# Fitting a nanobody to a charged, helical site

The target, an MGMT family protein from Desulfuromonadales, presents helices and loops where leucine and isoleucine lie among acids and arginines. A binder must cover the greasy side chains without burying an unpaired charge or crowding the surface. Our binder is a 119-residue nanobody. All structures and outcomes here are computed predictions, and none comes from an assay.

Target sequence: MAEKKTGLLFQCIYTLVKQIPPGYVCSYGCLAQKVGCTARTVGFALSALPARNDVPWQRIVNSRGMISPRADGGRHQLQRDLLEIEGVCFDGTNRIDLIAHGWNFP

Starting nanobody: QVQLVESGGGLVQAGGTLKLSCAASGSISSFEGMAWYRQAPGKQRELVASILFDGQTTYADSVKGRFTISKDNAENTLYLRMNSLKPEDTAVYYCKALIREGGTAFSYWGQGTQVTVSS

Predicted complex (target, then binder):
Amino acid sequence: MAEKKTGLLFQCIYTLVKQIPPGYVCSYGCLAQKVGCTARTVGFALSALPARNDVPWQRIVNSRGMISPRADGGRHQLQRDLLEIEGVCFDGTNRIDLIAHGWNFP
Amino acid sequence: QVQLVESGGGLVQAGGTLKLSCAASGSISSFEGMAWYRQAPGKQRELVASILFDGQTTYADSVKGRFTISKDNAENTLYLRMNSLKPEDTAVYYCKALIREGGTAFSYWGQGTQVTVSS
Repeated sequence: MAEKKTGLLFQCIYTLVKQIPPGYVCSYGCLAQKVGCTARTVGFALSALPARNDVPWQRIVNSRGMISPRADGGRHQLQRDLLEIEGVCFDGTNRIDLIAHGWNFP
Repeated sequence: QVQLVESGGGLVQAGGTLKLSCAASGSISSFEGMAWYRQAPGKQRELVASILFDGQTTYADSVKGRFTISKDNAENTLYLRMNSLKPEDTAVYYCKALIREGGTAFSYWGQGTQVTVSS
């Protein structure tokens, strides 16, 4: 029963993440609020993705506009590289301007 | 490992058109993304346009509506069609490829091709 609810929750998270266009980002907390879960749960769902997937997980950042320091393995540098090629800019303190790049779900 | 060779630059009058090509030595269908950057004298290199593995594209505001990025997976070639060129577009244009190996992304750069737009 709990595994089924977790699987449905993860799919809801992935569906919303897929709506974020390239060049835009959303925080873990903002996504969690939209789904009705915790930011930690969003983090677990994204960590569960296989290496090659169609979910743009790179577009989820923390509320300070930074890539999470707890990103798994080499994903921290990969996330930065993917965001940069999408046109997302990092300032001198490695922060993304969430006003310029933040995604507002309709 | 992956080599990128740009071509198609040159001298063109304002309002003119150029098409840049970037030939890759590897299969571009497997790349995470490709992009065109440019660097004018005395300025930092800037992203012009990008195309991701799934075909989604992005453009710098300064080129939207004038430039079109595309790729041909069969020819392993990235393109940039530049219309309505302005003197401000004068720069060396660089091709970039982002390739994933294991959990790490690697960036490869071409040598650049000069575009000069005269008024």

Numbering runs sequentially along each chain, without an antibody scheme. Swaps are always in the binder, and each candidate is built on the running best.

At the start, binder A35 in CDR1 and S50 in CDR2 touch target I85, while CDR3 lies against target L78, D81 and L82. Binder E32 forms a salt bridge with target R52.

## Candidate 1

Relative to the running best, S to K at position 50 with R to V at position 100 makes the predicted interaction much weaker. Serine hydrogen-bonds to the backbone of target I85, and arginine rests on target L78. The variant finds no reliable pose. Lysine may be too long for serine's place, but the swaps cannot be separated.

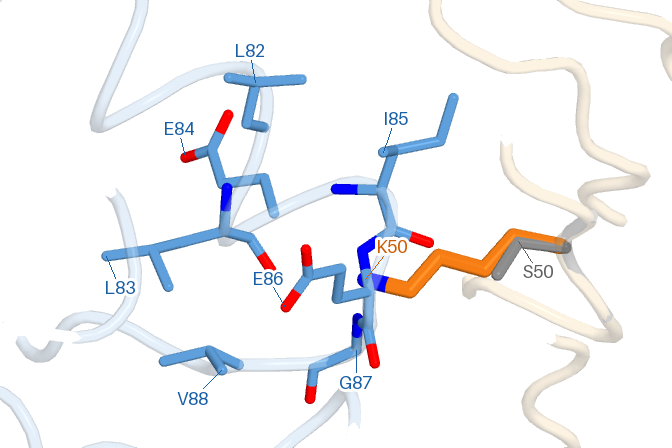
S to K at position 50, overlaid on the earlier pose near target I85 and E86, with the old side chain gray, the new one orange and target residues blue. Throughout, dashed lines are the polar contacts of just the one model drawn; some don't hold up in repeat predictions, and the text doesn't count them.

## Candidate 2

The variant with A to F at position 35 shows greatly reduced predicted binding. Alanine's methyl group meets target I85, whereas phenylalanine leaves the model without a dependable arrangement. The ring probably lacks room.

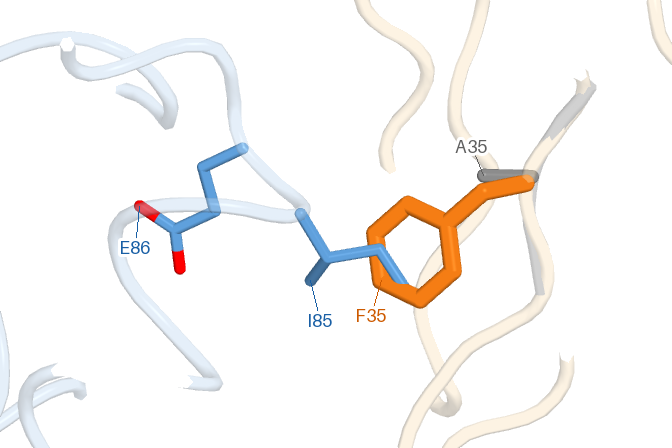
A to F at position 35, overlaid on the earlier pose near target I85 and E86.

## Candidate 3

With L to I at position 98 and A to L at position 105, the modelled hold is neither firmer nor looser. I98 keeps target D81 and L82 and adds I85, while L105 keeps target L78 but leaves D81. The pose shifts, pairing binder Y37 with target E84 and binder K96 with target D81, but parting binder A35 from target I85. Gains and losses seem to cancel, and neither swap is kept.

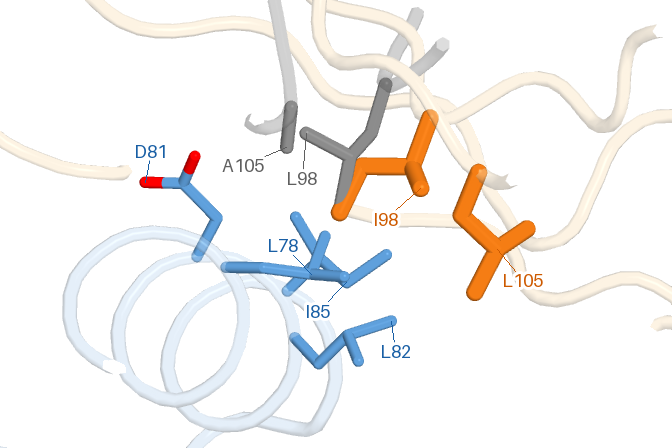
L to I at position 98 and A to L at position 105, with target L78, D81, L82 and I85.

## Candidate 4

T to D at position 58 makes the predicted interaction much weaker. This CDR2 threonine lies against target P22 and E86, and no convincing pose survives the swap. Aspartate plausibly suffers from placing one negative charge beside another.

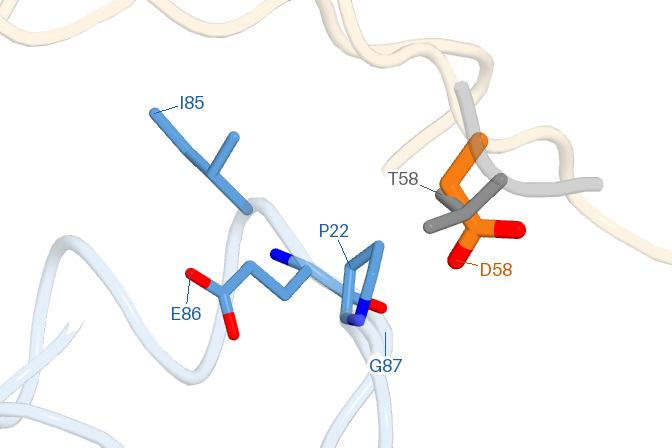
T to D at position 58, with target P22, I85 and E86.

## Candidate 5

The variant with D to T at position 54 shows improved predicted binding and becomes the running best. Neither residue touches the target steadily, and binder T58 loses target P22, so the contacts do not explain the gain. Shedding a negative charge near an acid-rich site might help.

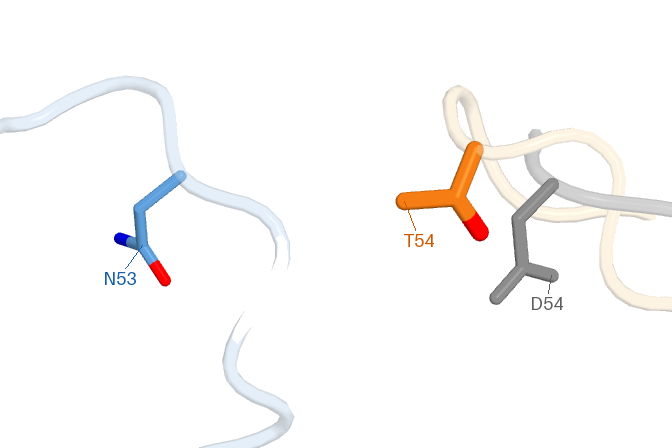
D to T at position 54, with target N53.

## Candidate 6

With L to F at position 98, the modelled hold is far looser. In the running best, this CDR3 leucine nestles against target D81, L82 and I85. Phenylalanine yields no trustworthy pose, suggesting that a flat, larger ring fits poorly along this helix.

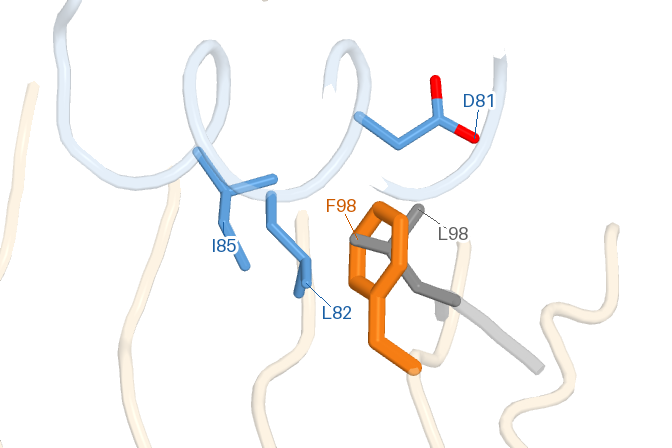
L to F at position 98, with target D81, L82 and I85.

## Candidate 7

Together, L to H at position 52 and Q to E at position 56 make the predicted interaction stronger, and both enter the running best. Position 52 gives up packing on target I85 and E86 and only grazes target Q58 and L82. Position 56 stays on target P22 and turns its hydrogen bond with target R59 into a salt bridge, although it sits near the like-charged target E86.

Binder T58 regains target P22 and bonds to the backbone of target I85, while binder S30 and E32 lose their bonds to target R52. The new charge pair may drive the gain, but neither swap is tested alone.

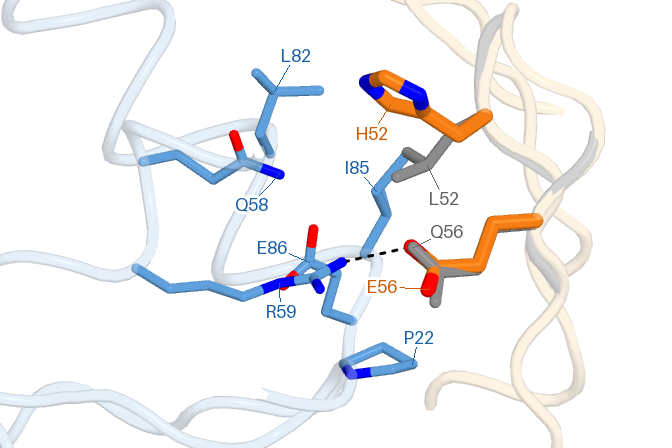
L to H at position 52 and Q to E at position 56, with target P22, R59, I85 and E86.

## Candidate 8

The variant with A to N at position 105 shows sharply reduced predicted binding. Alanine in this CDR3 position touches target Q77 and L78, while asparagine keeps only L78. A polar amide probably pays to shed water here without finding a hydrogen-bond partner.

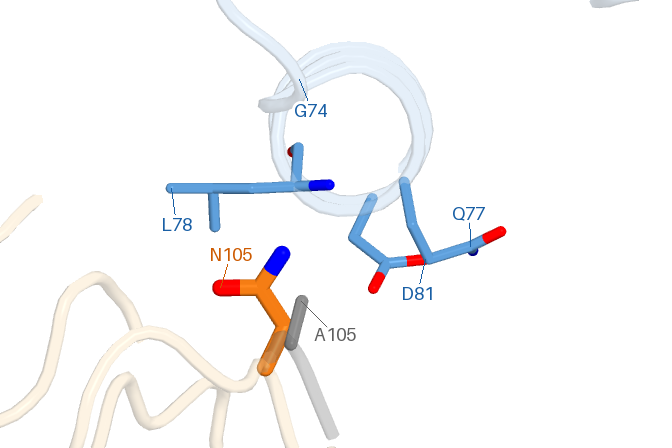
A to N at position 105, with target Q77, L78 and D81.

## Candidate 9

With S to I at position 30 and S to V at position 50, the modelled hold is far looser, and the pose becomes uncertain. S30 only brushes target R52, but S50 bonds to the backbone of target I85, which valine's side chain cannot do. That makes position 50 the likelier cause, though unproven.

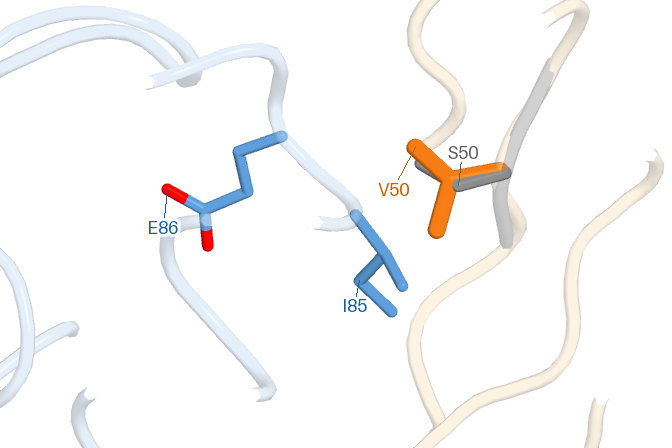
S to V at position 50, overlaid on the earlier pose near target I85 and E86.

## Candidate 10

R to Y at position 100 makes the predicted interaction stronger and joins the running best. This CDR3 arginine only skims target A51, W57 and L78. Tyrosine lies against target G74, R75 and L78 and hydrogen-bonds to target D72, while the backbone of binder S30 recovers target R52. A ring with a polar tip appears well suited to this mixed patch.

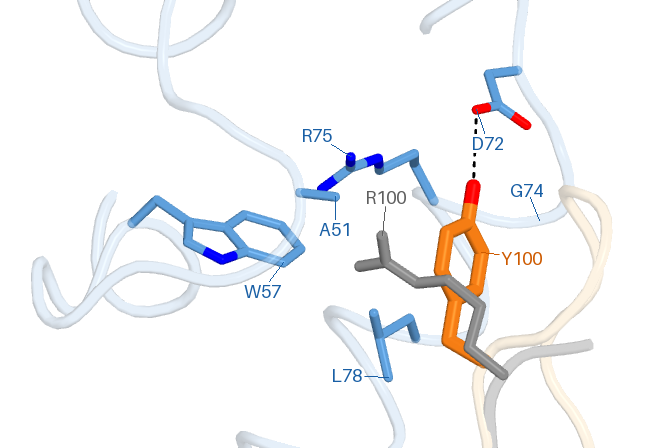
R to Y at position 100, with target D72, G74, R75 and L78.

## Candidate 11

The variant with G to A at position 103 and S to N at position 107 shows greatly reduced predicted binding. Position 103 only grazes the target before and after, and N107 gains a faint touch on target D81. However, binder L98 loses target I85, and binder Y100 loses target R75. Either swap could be distorting CDR3.

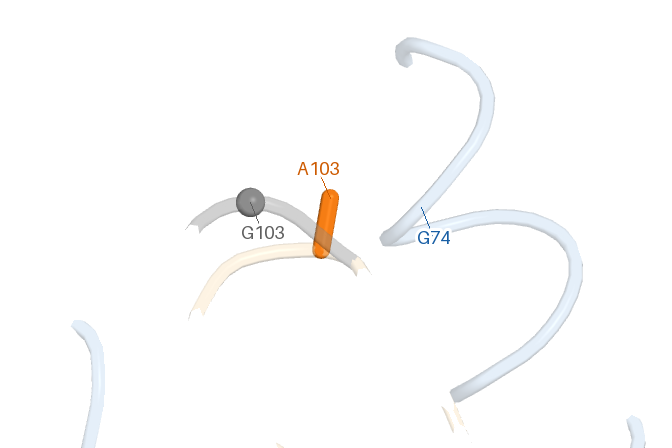
G to A at position 103, with target G74.

## Candidate 12

With T to D at position 54 and Y to R at position 100, the modelled hold is far looser, with no settled pose. These reversions remove tyrosine's contacts and the threonine that now rests on the target's own D54. Aspartate facing aspartate may repel, but this pair cannot apportion the loss.

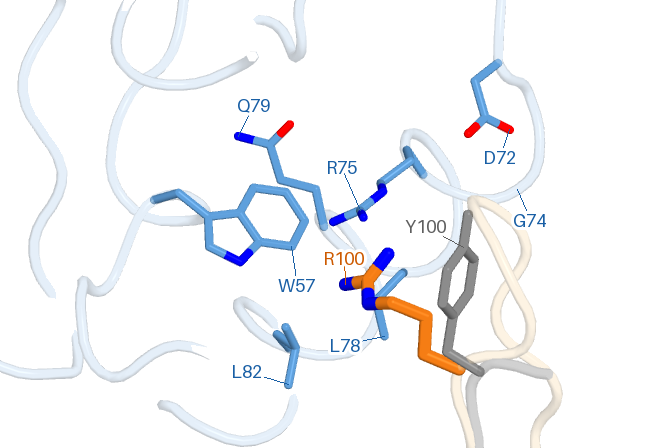
Y to R at position 100, overlaid on the earlier pose near target D72, R75 and L78.

## Candidate 13

A to S at position 35 makes the predicted interaction weaker. Serine scarcely reaches target I85, and binder S30, T54 and T58 lose contacts elsewhere. Serine is nearly alanine's size, so its polarity is the likely problem.

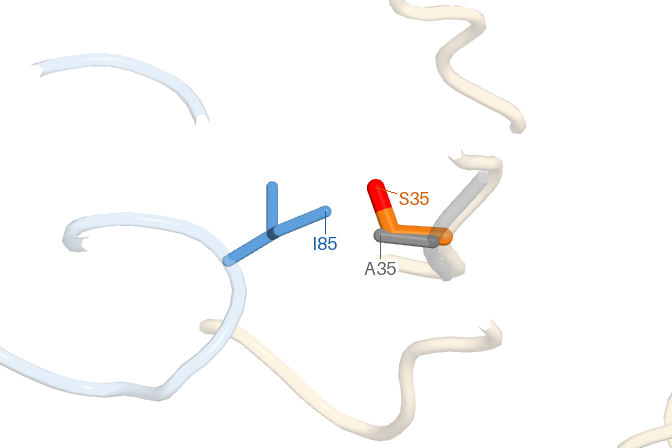
A to S at position 35, with target I85.

## Candidate 14

The variant with Y to D at position 100 shows reduced predicted binding. Aspartate forms a salt bridge with target R75 and keeps L78, but gives up target G74 and the hydrogen bond to D72. The charge pair apparently cannot replace the ring's coverage.

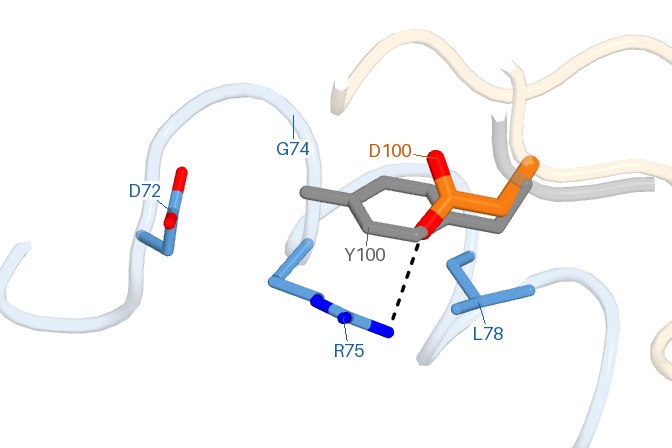
Y to D at position 100, with target D72, G74, R75 and L78.

## Candidate 15

With A to Y at position 35, the modelled hold is far looser. Alanine's snug contact with target I85 gives way to an unresolved pose. As with phenylalanine, excess bulk is the probable reason.

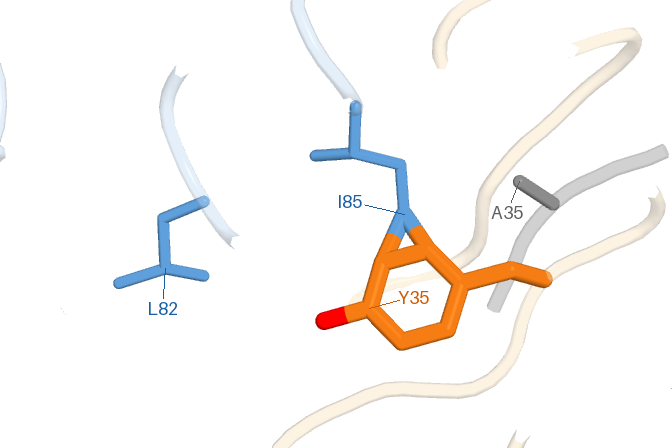
A to Y at position 35, overlaid on the earlier pose near target L82 and I85.

## Candidate 16

M to E at position 34 with T to N at position 104 leaves the predicted interaction about as strong. Old and new residues alike only brush target I85 and G74, respectively. Binder E32 regains its salt bridge with target R52 without evident benefit, and the running best stands.

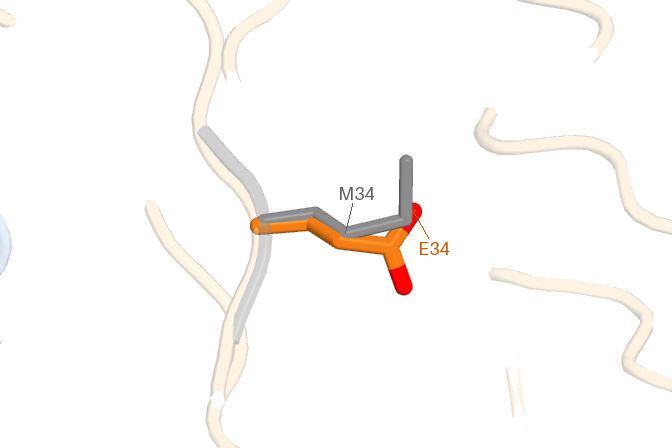
M to E at position 34, with no target residue near enough to draw.

## Candidate 17

The variant with F to L at position 31 and T to V at position 58 shows essentially unchanged predicted binding and is not kept. A backbone bond to target R52 passes from binder S30 to L31. Valine preserves packing on target P22 and E86 but loses the bond to target I85, suggesting that threonine's shape matters more than its hydroxyl.

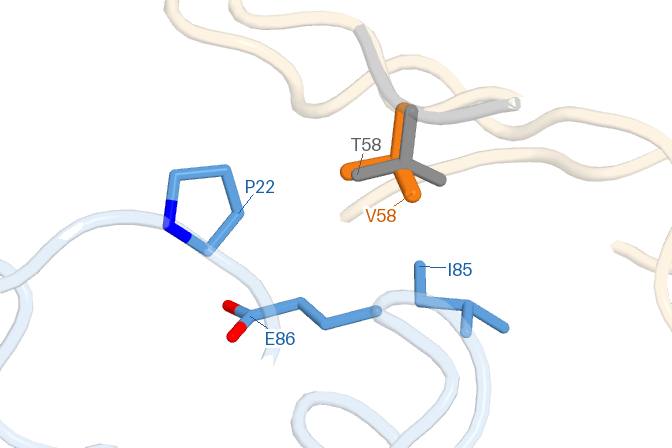
T to V at position 58, with target P22, I85 and E86.

## Candidate 18

With S to G at position 30 and T to I at position 104, the modelled hold is neither firmer nor looser, so the running best stays. Position 30 loses its backbone bond to target R52, and position 104 drifts from target G74. Both contacts appear dispensable.

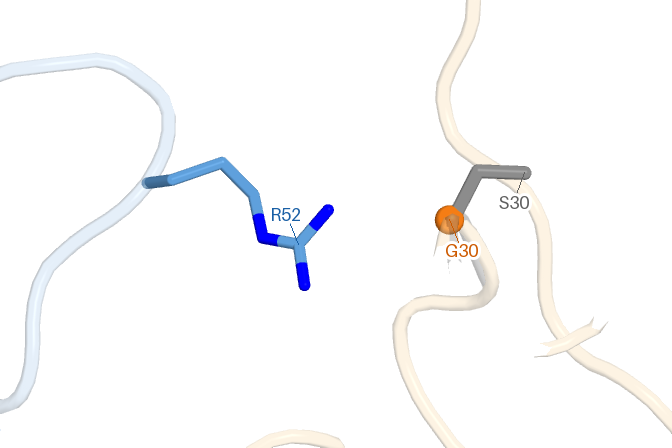
S to G at position 30, with target R52.

## What this target wants

The best design overall is candidate 10, which carries H52, T54, E56 and Y100. Its modelled interface is confident, and its predicted binding is far better than at the start.

Final nanobody: QVQLVESGGGLVQAGGTLKLSCAASGSISSFEGMAWYRQAPGKQRELVASIHFTGETTYADSVKGRFTISKDNAENTLYLRMNSLKPEDTAVYYCKALIYEGGTAFSYWGQGTQVTVSS

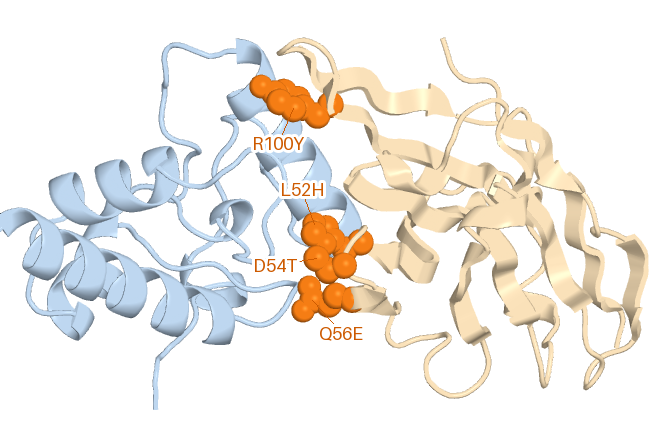
The whole final complex, with the target pale blue, the binder pale orange and side chains that differ from the start as orange spheres.

The predictions favor a close fit around target I85: small, nonpolar A35, aliphatic L98 and probably the backbone-bonding S50. Along the same helix, they favor nonpolar A105 against target L78, and Y100 covering that leucine while reaching target D72.

In CDR2, they favor a compact, uncharged residue at 58, threonine over aspartate at 54, and E56 facing target R59, though E56 is supported only together with H52. Positions 31, 34 and 104 look more tolerant.

The predictions disfavor rings at 35 and 98, serine at 35, asparagine at 105, aspartate at 54, 58 or 100, and probably the paired changes at 103 and 107. Here, an added salt bridge does not by itself promise better predicted binding, and close packing seems the more dependable guide.